# Shaping a nanobody against an acidic helical surface

The surface this nanobody covers is mostly helical, with glutamates and aspartates set among hydrophobic side chains. It belongs to a Thermoprotei protein annotated as a Plasmodium RESA N-terminal domain-containing protein.

The target, possibly a single domain: MSNTGDCLDHYIKAVDEGGSHVDSEPEKTLETLYKVFEEIIKILAYHHNVEDVMSRVEFFGEWSIEDLTNTINQLSEVYGEEIILLWDDILAFYTLNEKDPSKIKEMLDLFKIFLIKISSEICREK

The starting nanobody: QVQLVESGGGLVQPGGSLRLSCAASGFFPSLRSGGWYRQAPGKQRELVARFGRAGRTLYADSVKGRFTISGDNAKNTVYLQMNSLKPEDTAVYYCNARISQSGGSGRLKLYWGQGTQVTVSS

Predicted structure:
């Protein structure tokens, strides 16, 4: 049985599951955050028809870090500059392999709030 | 137009200290985040320290406990205090920053400085 809540539910669930491992496996939690955010960026690129990036990806068959960054920069016109800061922070946490559970948990909470906001905006129209 | 200017590099003996500065110029810049990167010859540029949302700081494992990133919003400057320097810290240090400008919202551009040389040698 399908319902209107399954649009981004598995991403929100993945973030929650990552949070249950933050104390014991912070590196796995950070990998989950990065991978989920990457997928969300792709979903939003499609939803908002970010044509220049999507045309390049269609031609080359893959997403680059530059493609993700360009998408985030354009999405800030819709979601405000905080999406840029959130992306930069998650990249930095992942790149530096942050291990402090309190810092990671704060990031998880912020990202989940963002996911819920996006879900309420893009999923209700499907 | 916003420019980032690094300063404070130079030659220092092992165990010494340096303070790098990265100052933003332009009309009413507001630093939202900043970072310090370094690049040694033949190596990729690597993130050393970052100042992000709500002033949270992050550091590469190789510099934790020795380097401190900080900001001064009144001067729109990001600093990197480098203590207990080692020859392995020898590199060109680059800053970057996300900066809001007055009169406009929605664009939070990333700016890079030109780099400052740090050499740790006897």
């Amino acid at each position: 049985m399908s319902n209107t809540g399954d649009c981004l539910d598995h991403y929100i669930k993945a973030v929650d599951e990552g949070g249950s491992h933050v104390d014991s496996e912070p590196e796995k939690t950070l990998e989950t955050l990065y991978k989920v955010f990457e997928e969300i960026i792709k979903i939003l690129a499609y939803h908002h028809n970010v044509e220049d990036v999507m045309s390049r990806v269609e031609f080359f068959g893959e997403w680059s870090i530059e493609d993700l960054t360009n998408t985030i920069n354009q999405l800030s016109e819709v979601y405000g500059e905080e999406i840029i800061l959130l992306w930069d922070d998650i990249l930095a946490f992942y790149t530096l392999n942050e291990k402090d559970p309190s810092k990671i948990k704060e990031m998880l909470d912020l990202f989940k709030i963002f996911l819920i906001k996006i879900s309420s905006e893009i999923c209700r129209e499907k | 137009q916003v420019q980032l200017v690094e300063s404070g590099g130079g030659l220092v003996q092992p165990g010494g200290s340096l303070r790098l500065s990265c100052a933003a110029s332009g009309f009413f810049p507001s630093l939202r985040s900043g970072g310090w990167y370094r690049q040694a010859p033949g190596k990729q540029r690597e993130l050393v320290a970052r100042f992000g949302r709500a002033g949270r700081t992050l550091y590469a494992d190789s510099v934790k406990g020795r380097f401190t990133i900080s900001g001064d919003n009144a001067k729109n400057t990001v600093y990197l205090q480098m203590n207990s320097l080692k020859p392995e810290d020898t590199a060109v240090y680059y800053c970057n920053a996300r900066i809001s400008q007055s009169g406009g919202s929605g664009r939070l551009k990333l700016y890079w400085g030109q780099g400052t040389q740090v050499t740790v040698s006897s």

Every structure here is modelled, and every effect on binding is computed from those structures, not measured. Residues are numbered sequentially along each chain, not by an antibody scheme. Substitutions are always in the binder, and each mutant is built on and compared with the reference, the best design so far.

## CDR1, CDR2 and the surface around target Leu85

What does Gly52→Leu do in CDR2, where the glycine only grazes target Asp89?

Prediction: The mutant is about as likely to bind as the reference, by the model, and is not kept. Leu52 rests against target Asp89 and Phe93, but binder Arg50 loses its salt bridge to Asp89, perhaps cancelling the gain.

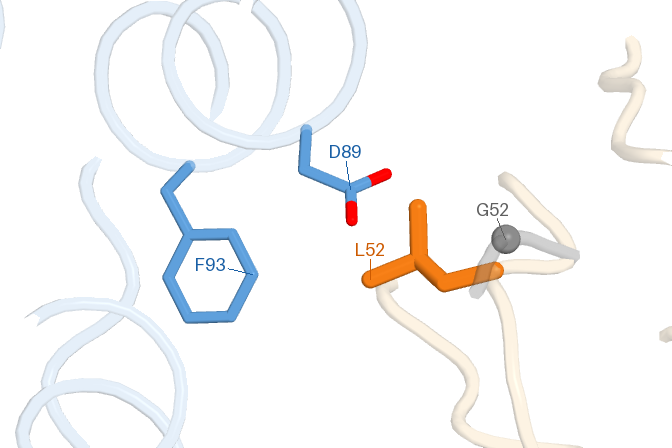
Gly52→Leu beside target Asp89 and Phe93, with the old residue gray, the new one orange and the target's residues blue. Each close-up shows one of several predicted models, with close polar atoms joined by dashes; some don't hold up in repeat predictions, and the text doesn't count them.

What about Ser33→Tyr in CDR1, where the serine lightly brushes target Leu85?

Prediction: The model finds binding far less likely, so serine stays. Tyr33 lies against Leu85, while neighboring binder Arg32 loses that contact, and both it and binder Arg53 lose salt bridges to target Glu82. The ring may crowd its neighbors.

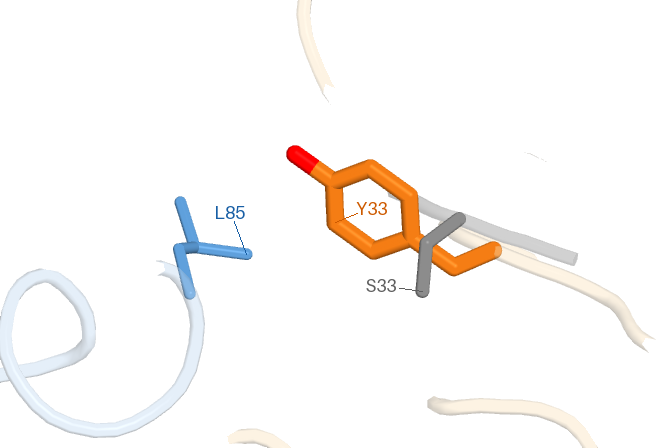
Ser33→Tyr beside target Leu85.

Binder Arg53 in CDR2 pairs with target Glu82, and Ser100 in CDR3 hydrogen-bonds to target Glu81. What follows from Arg53→Ser with Ser100→Arg?

Prediction: This mutant is more likely to bind, by the model, and becomes the reference. Ser53 touches target Leu85 and hydrogen-bonds to Asp89, while Arg100 forms a salt bridge with Glu81. Binder Arg56 and Asp61 gain bridges to target Asp89 and Lys99, respectively. Charge seems better placed, though neither substitution can be credited alone.

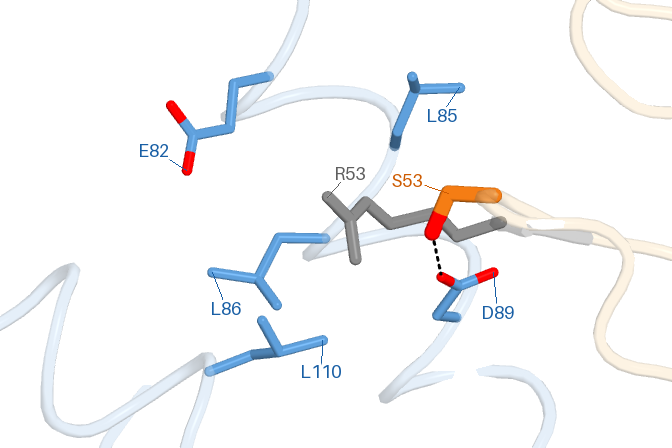
Arg53→Ser among target Glu82, Leu85 and Asp89.

In CDR2, Thr57 makes a backbone hydrogen bond to target Lys103, and Tyr59 skims target Leu96. How do Thr57→Gln and Tyr59→Asp fare?

Prediction: By the model, the pair is far less likely to bind, and it is dropped. Both contacts persist, but binder Asp61 loses its bridge to target Lys99. Added negative charge may suit this acidic target poorly, though the contacts explain little of so large a fall.

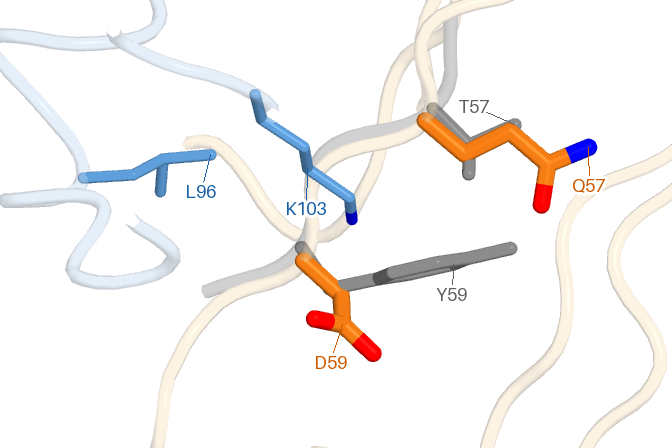
Thr57→Gln and Tyr59→Asp near target Leu96 and Lys103.

What if Gly52→Arg, at the edge of target Asp89, accompanies Arg100→His, which replaces a salt-bridge partner of target Glu81?

Prediction: Binding is far less likely in the model, and the reference stands. Arg52 engages target Leu85 and pairs with Asp89, while binder Arg50 loses its own bridge there. His100 offers Glu81 only a hydrogen bond. Competition between arginines, weaker charge pairing or both could be responsible.

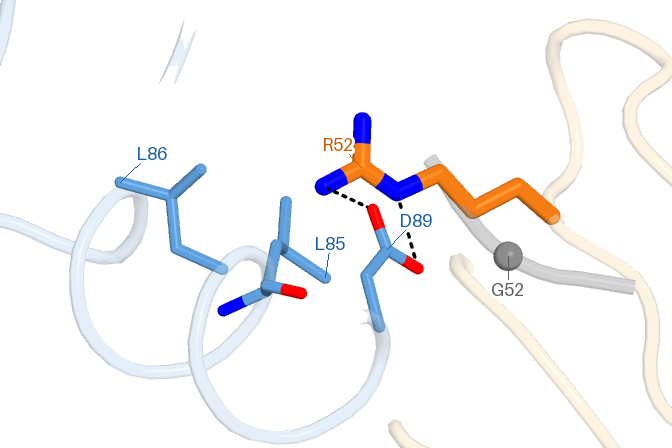
Gly52→Arg beside target Leu85, Leu86 and Asp89.

Binder Arg32 in CDR1 pairs with target Glu81 and leans on Leu85, while Gly106 in CDR3 scarcely reaches Glu81. What do Arg32→Lys and Gly106→Asn change?

Prediction: The modelled likelihood of binding hardly moves, and neither is kept. Lys32 retains the salt bridge without the Leu85 contact, and Asn106 only grazes target Glu77 and Glu81. Preserving the charge may be enough at position 32.

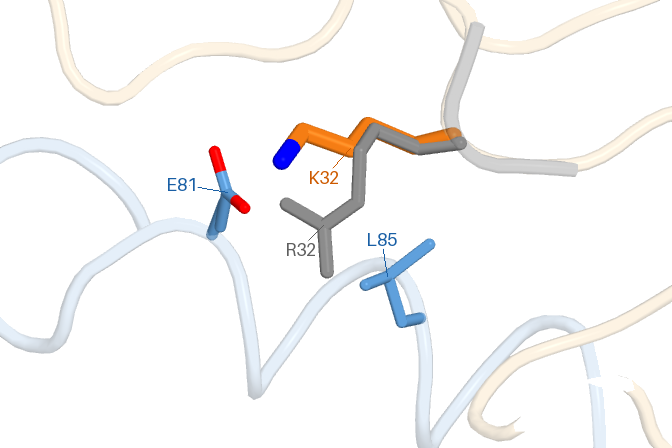
Arg32→Lys beside target Glu81 and Leu85.

## Around target Asp88 and Ala92

In CDR3, Arg98 hydrogen-bonds to target Asn73, touches Ile84 and forms a salt bridge with Asp88. What comes of Arg98→Tyr?

Prediction: The model rates this mutant more likely to bind, making it the reference. Tyr98 lies against Ile84 and Asp88, and binder Ser33 gains a hydrogen bond to Asp88. With binder Arg50 pairing with that aspartate, a broad ring may be more useful here than another charge.

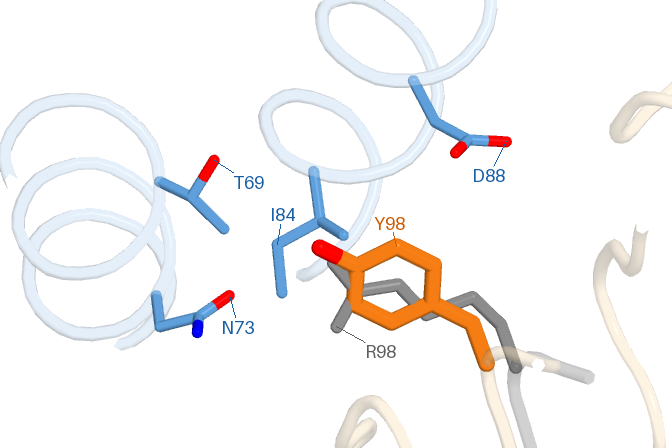
Arg98→Tyr among target Asn73, Ile84 and Asp88.

What happens with Tyr98→Asn, replacing the ring that covers target Ile84 and Asp88?

Prediction: The mutant is far less likely to bind, by the model, so tyrosine stays. Asn98 hydrogen-bonds to Asp88 but leaves Ile84. The nanobody shifts, and its Ser53 and Arg56 lose their bonds to target Asp89. A small polar side chain probably supplies too little packing.

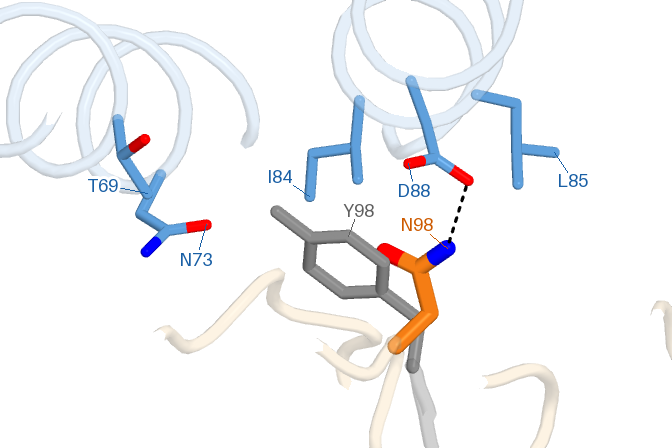
Tyr98→Asn near target Ile84, Leu85 and Asp88.

Arg50 in CDR2 sits against target Ala92 and forms a salt bridge with Asp88. How does Arg50→Leu fare?

Prediction: Binding becomes far less likely, by the model, and arginine is retained. The mutant cannot be placed reliably on the target, so its contacts are unknown. Leucine's inability to pair with Asp88 is a plausible cause.

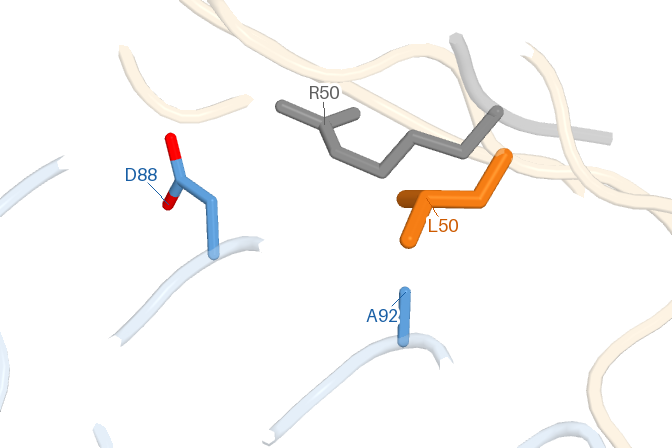
Arg50→Leu with target Asp88 and Ala92.

Leu58 in CDR2 nestles against target Ala92, Phe93 and Glu98, and Arg107 in CDR3 rests on target Glu77. What about Leu58→Tyr with Arg107→Leu?

Prediction: The model makes this pair far less likely to bind, and it is set aside. No dependable binding arrangement emerges. Tyrosine may be too bulky, or leucine a poor partner for glutamate, but the effects cannot be separated.

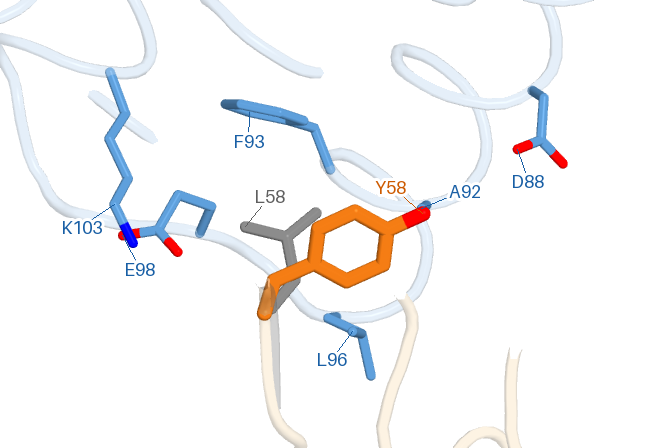
Leu58→Tyr, laid onto the reference's pose, near target Ala92, Phe93 and Glu98.

## The patches at target Phe93 and Ile84

Ser30 in CDR1 has no lasting target contact, while Arg56 in CDR2 bridges to target Asp89 and Glu106 and touches Phe93 and Met107. What do Ser30→Thr and Arg56→Ile do?

Prediction: The mutant is more likely to bind, by the model, and both substitutions enter the reference. Ile56 fits against target Phe93, Lys103 and Glu106, while Thr30 still has no steady partner. Nonpolar packing may outweigh the lost salt bridges, although a contribution from Thr30 cannot be excluded.

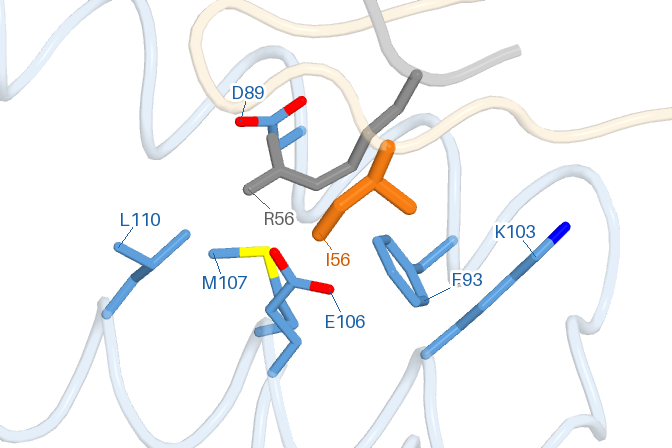
Arg56→Ile among target Asp89, Phe93, Lys103 and Glu106.

Binder Gly52 just reaches target Asp89, and Leu108 in CDR3 covers target Glu81, Ile84 and Leu85. What results from Gly52→Phe with Leu108→Val?

Prediction: By the model, binding is far less likely, and the reference holds. The complex is too uncertain for contacts to be read. Phenylalanine might not fit where leucine is tolerated, or valine might be too short for its patch.

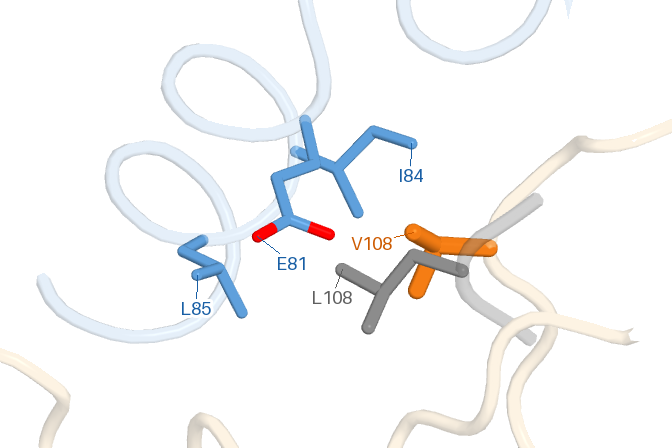
Leu108→Val with target Glu81, Ile84 and Leu85.

What if Leu108→Asp, on that same patch, joins Ile56→Asn, where isoleucine meets target Phe93, Lys103 and Glu106?

Prediction: This mutant is far less likely to bind in the model and is discarded. It has no trustworthy placement. Both substitutions remove nonpolar surface, and Asp108 could also repel target Glu81.

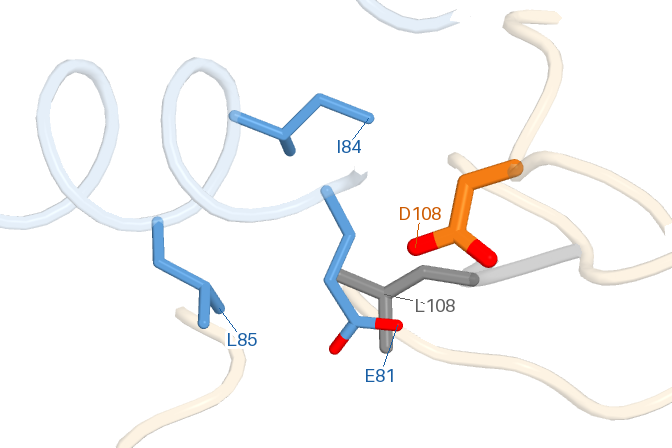
Leu108→Asp with target Glu81, Ile84 and Leu85.

Binder Tyr59 brushes target Leu96, while binder Tyr98 lies on target Ile84 and Asp88. How do Tyr59→Met and Tyr98→Leu compare?

Prediction: The model sees binding as about equally likely, so the tyrosines remain. Met59 still skims Leu96, and Leu98 touches Asp88. The nanobody shifts, and new framework contacts with target Ile65, Leu91 and Ala92 may offset those lost by binder Arg32 and Ser53.

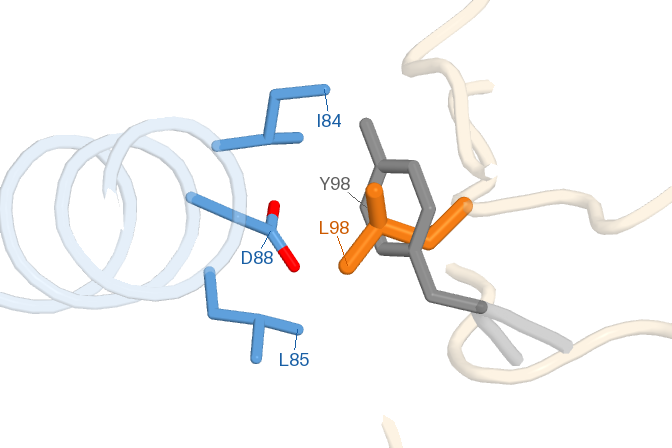
Tyr98→Leu near target Ile84, Leu85 and Asp88.

## CDR2 around target Asp89

Binder Ser53 touches target Leu85, and binder Ile56 meets target Phe93, Lys103 and Glu106. What follows from Ser53→Tyr with Ile56→Glu?

Prediction: The pair is roughly as likely to bind as the reference, by the model, and is not adopted. Tyr53 spreads over target Glu82, Leu85, Leu86 and Leu110, with a backbone hydrogen bond to Asp89. Glu56 keeps Lys103 but brings a like charge near Glu106. Extra packing and repulsion may cancel.

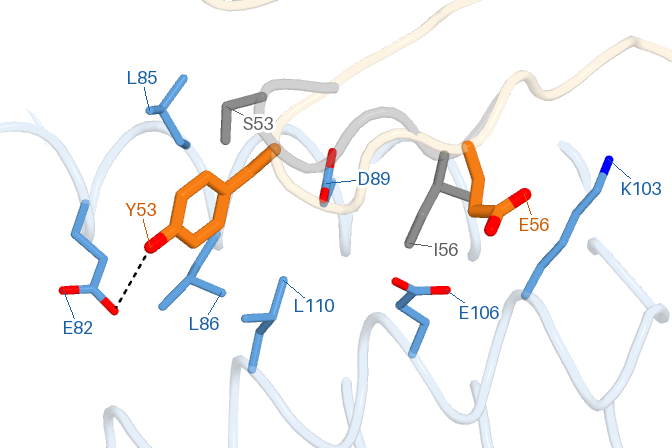
Ser53→Tyr and Ile56→Glu among target Leu85, Asp89, Lys103 and Glu106.

Binder Gly52 and Tyr59 make only glancing contact with target Asp89 and Leu96, respectively. What do Gly52→Val and Tyr59→Trp bring?

Prediction: The mutant is less likely to bind, by the model, and is not kept. Val52 presses on Asp89, and Trp59 grazes target Leu96 and Lys103. Binder Ser53 gains hydrogen bonds to Asp89, but binder Leu47 and Arg50 both lose target Ala92, which may cost more.

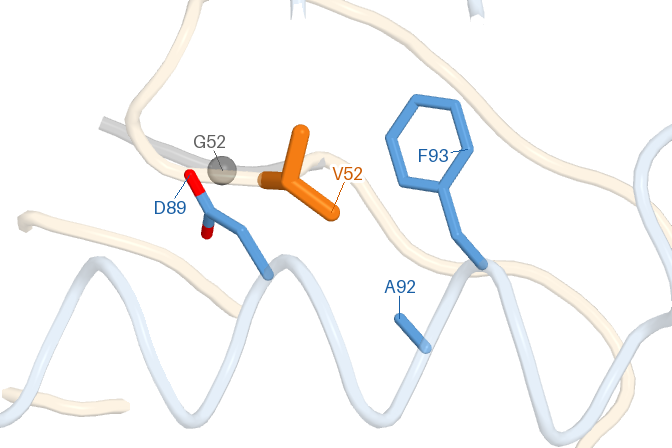
Gly52→Val near target Asp89, Ala92 and Phe93.

## The whole interface

The best design carries Ser30→Thr, Arg53→Ser, Arg56→Ile, Arg98→Tyr and Ser100→Arg. By the model, it is far more likely to bind than the starting nanobody, and its interface is predicted with confidence.

Its sequence: QVQLVESGGGLVQPGGSLRLSCAASGFFPTLRSGGWYRQAPGKQRELVARFGSAGITLYADSVKGRFTISGDNAKNTVYLQMNSLKPEDTAVYYCNAYIRQSGGSGRLKLYWGQGTQVTVSS

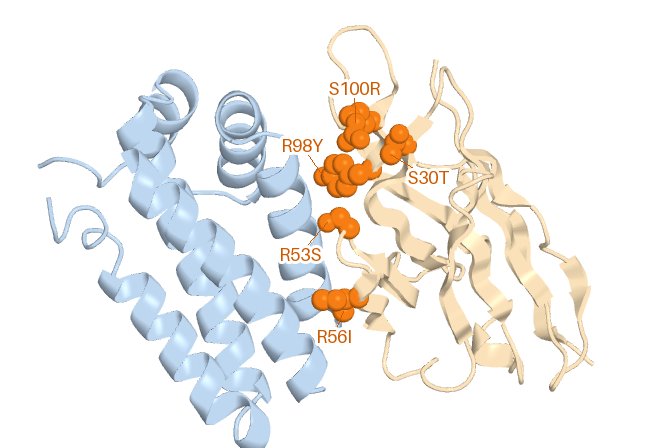
The final complex, with the target pale blue, the binder pale orange and the side chains that differ from the start as orange spheres.

The predictions favor positive charge at particular sites: binder Arg50 at target Asp88, Arg32 and Arg100 at target Glu81, and Arg107 at target Glu77. Lysine appears tolerable at position 32. The small binder Ser33 adds a hydrogen bond to Asp88.

Elsewhere they favor packing, even in place of salt bridges. Binder Tyr98 and Leu108 cover the patch around target Ile84, Ile56 and Leu58 meet target Phe93, and framework Leu47 covers target Ala92 and Leu96. Binder Ser53 touches target Leu85, and Thr57 makes a backbone hydrogen bond to target Lys103.

The clearest choices to avoid are tyrosine at binder position 33, leucine at 50 and asparagine at 98. With less certainty, because the substitutions come in pairs, the predictions also discourage shortening or charging Leu108, enlarging Leu58 and placing an acid at 59. No mutant that enlarges Gly52 improves predicted binding, so an added contact seems worthwhile only when it outweighs what its neighbors lose.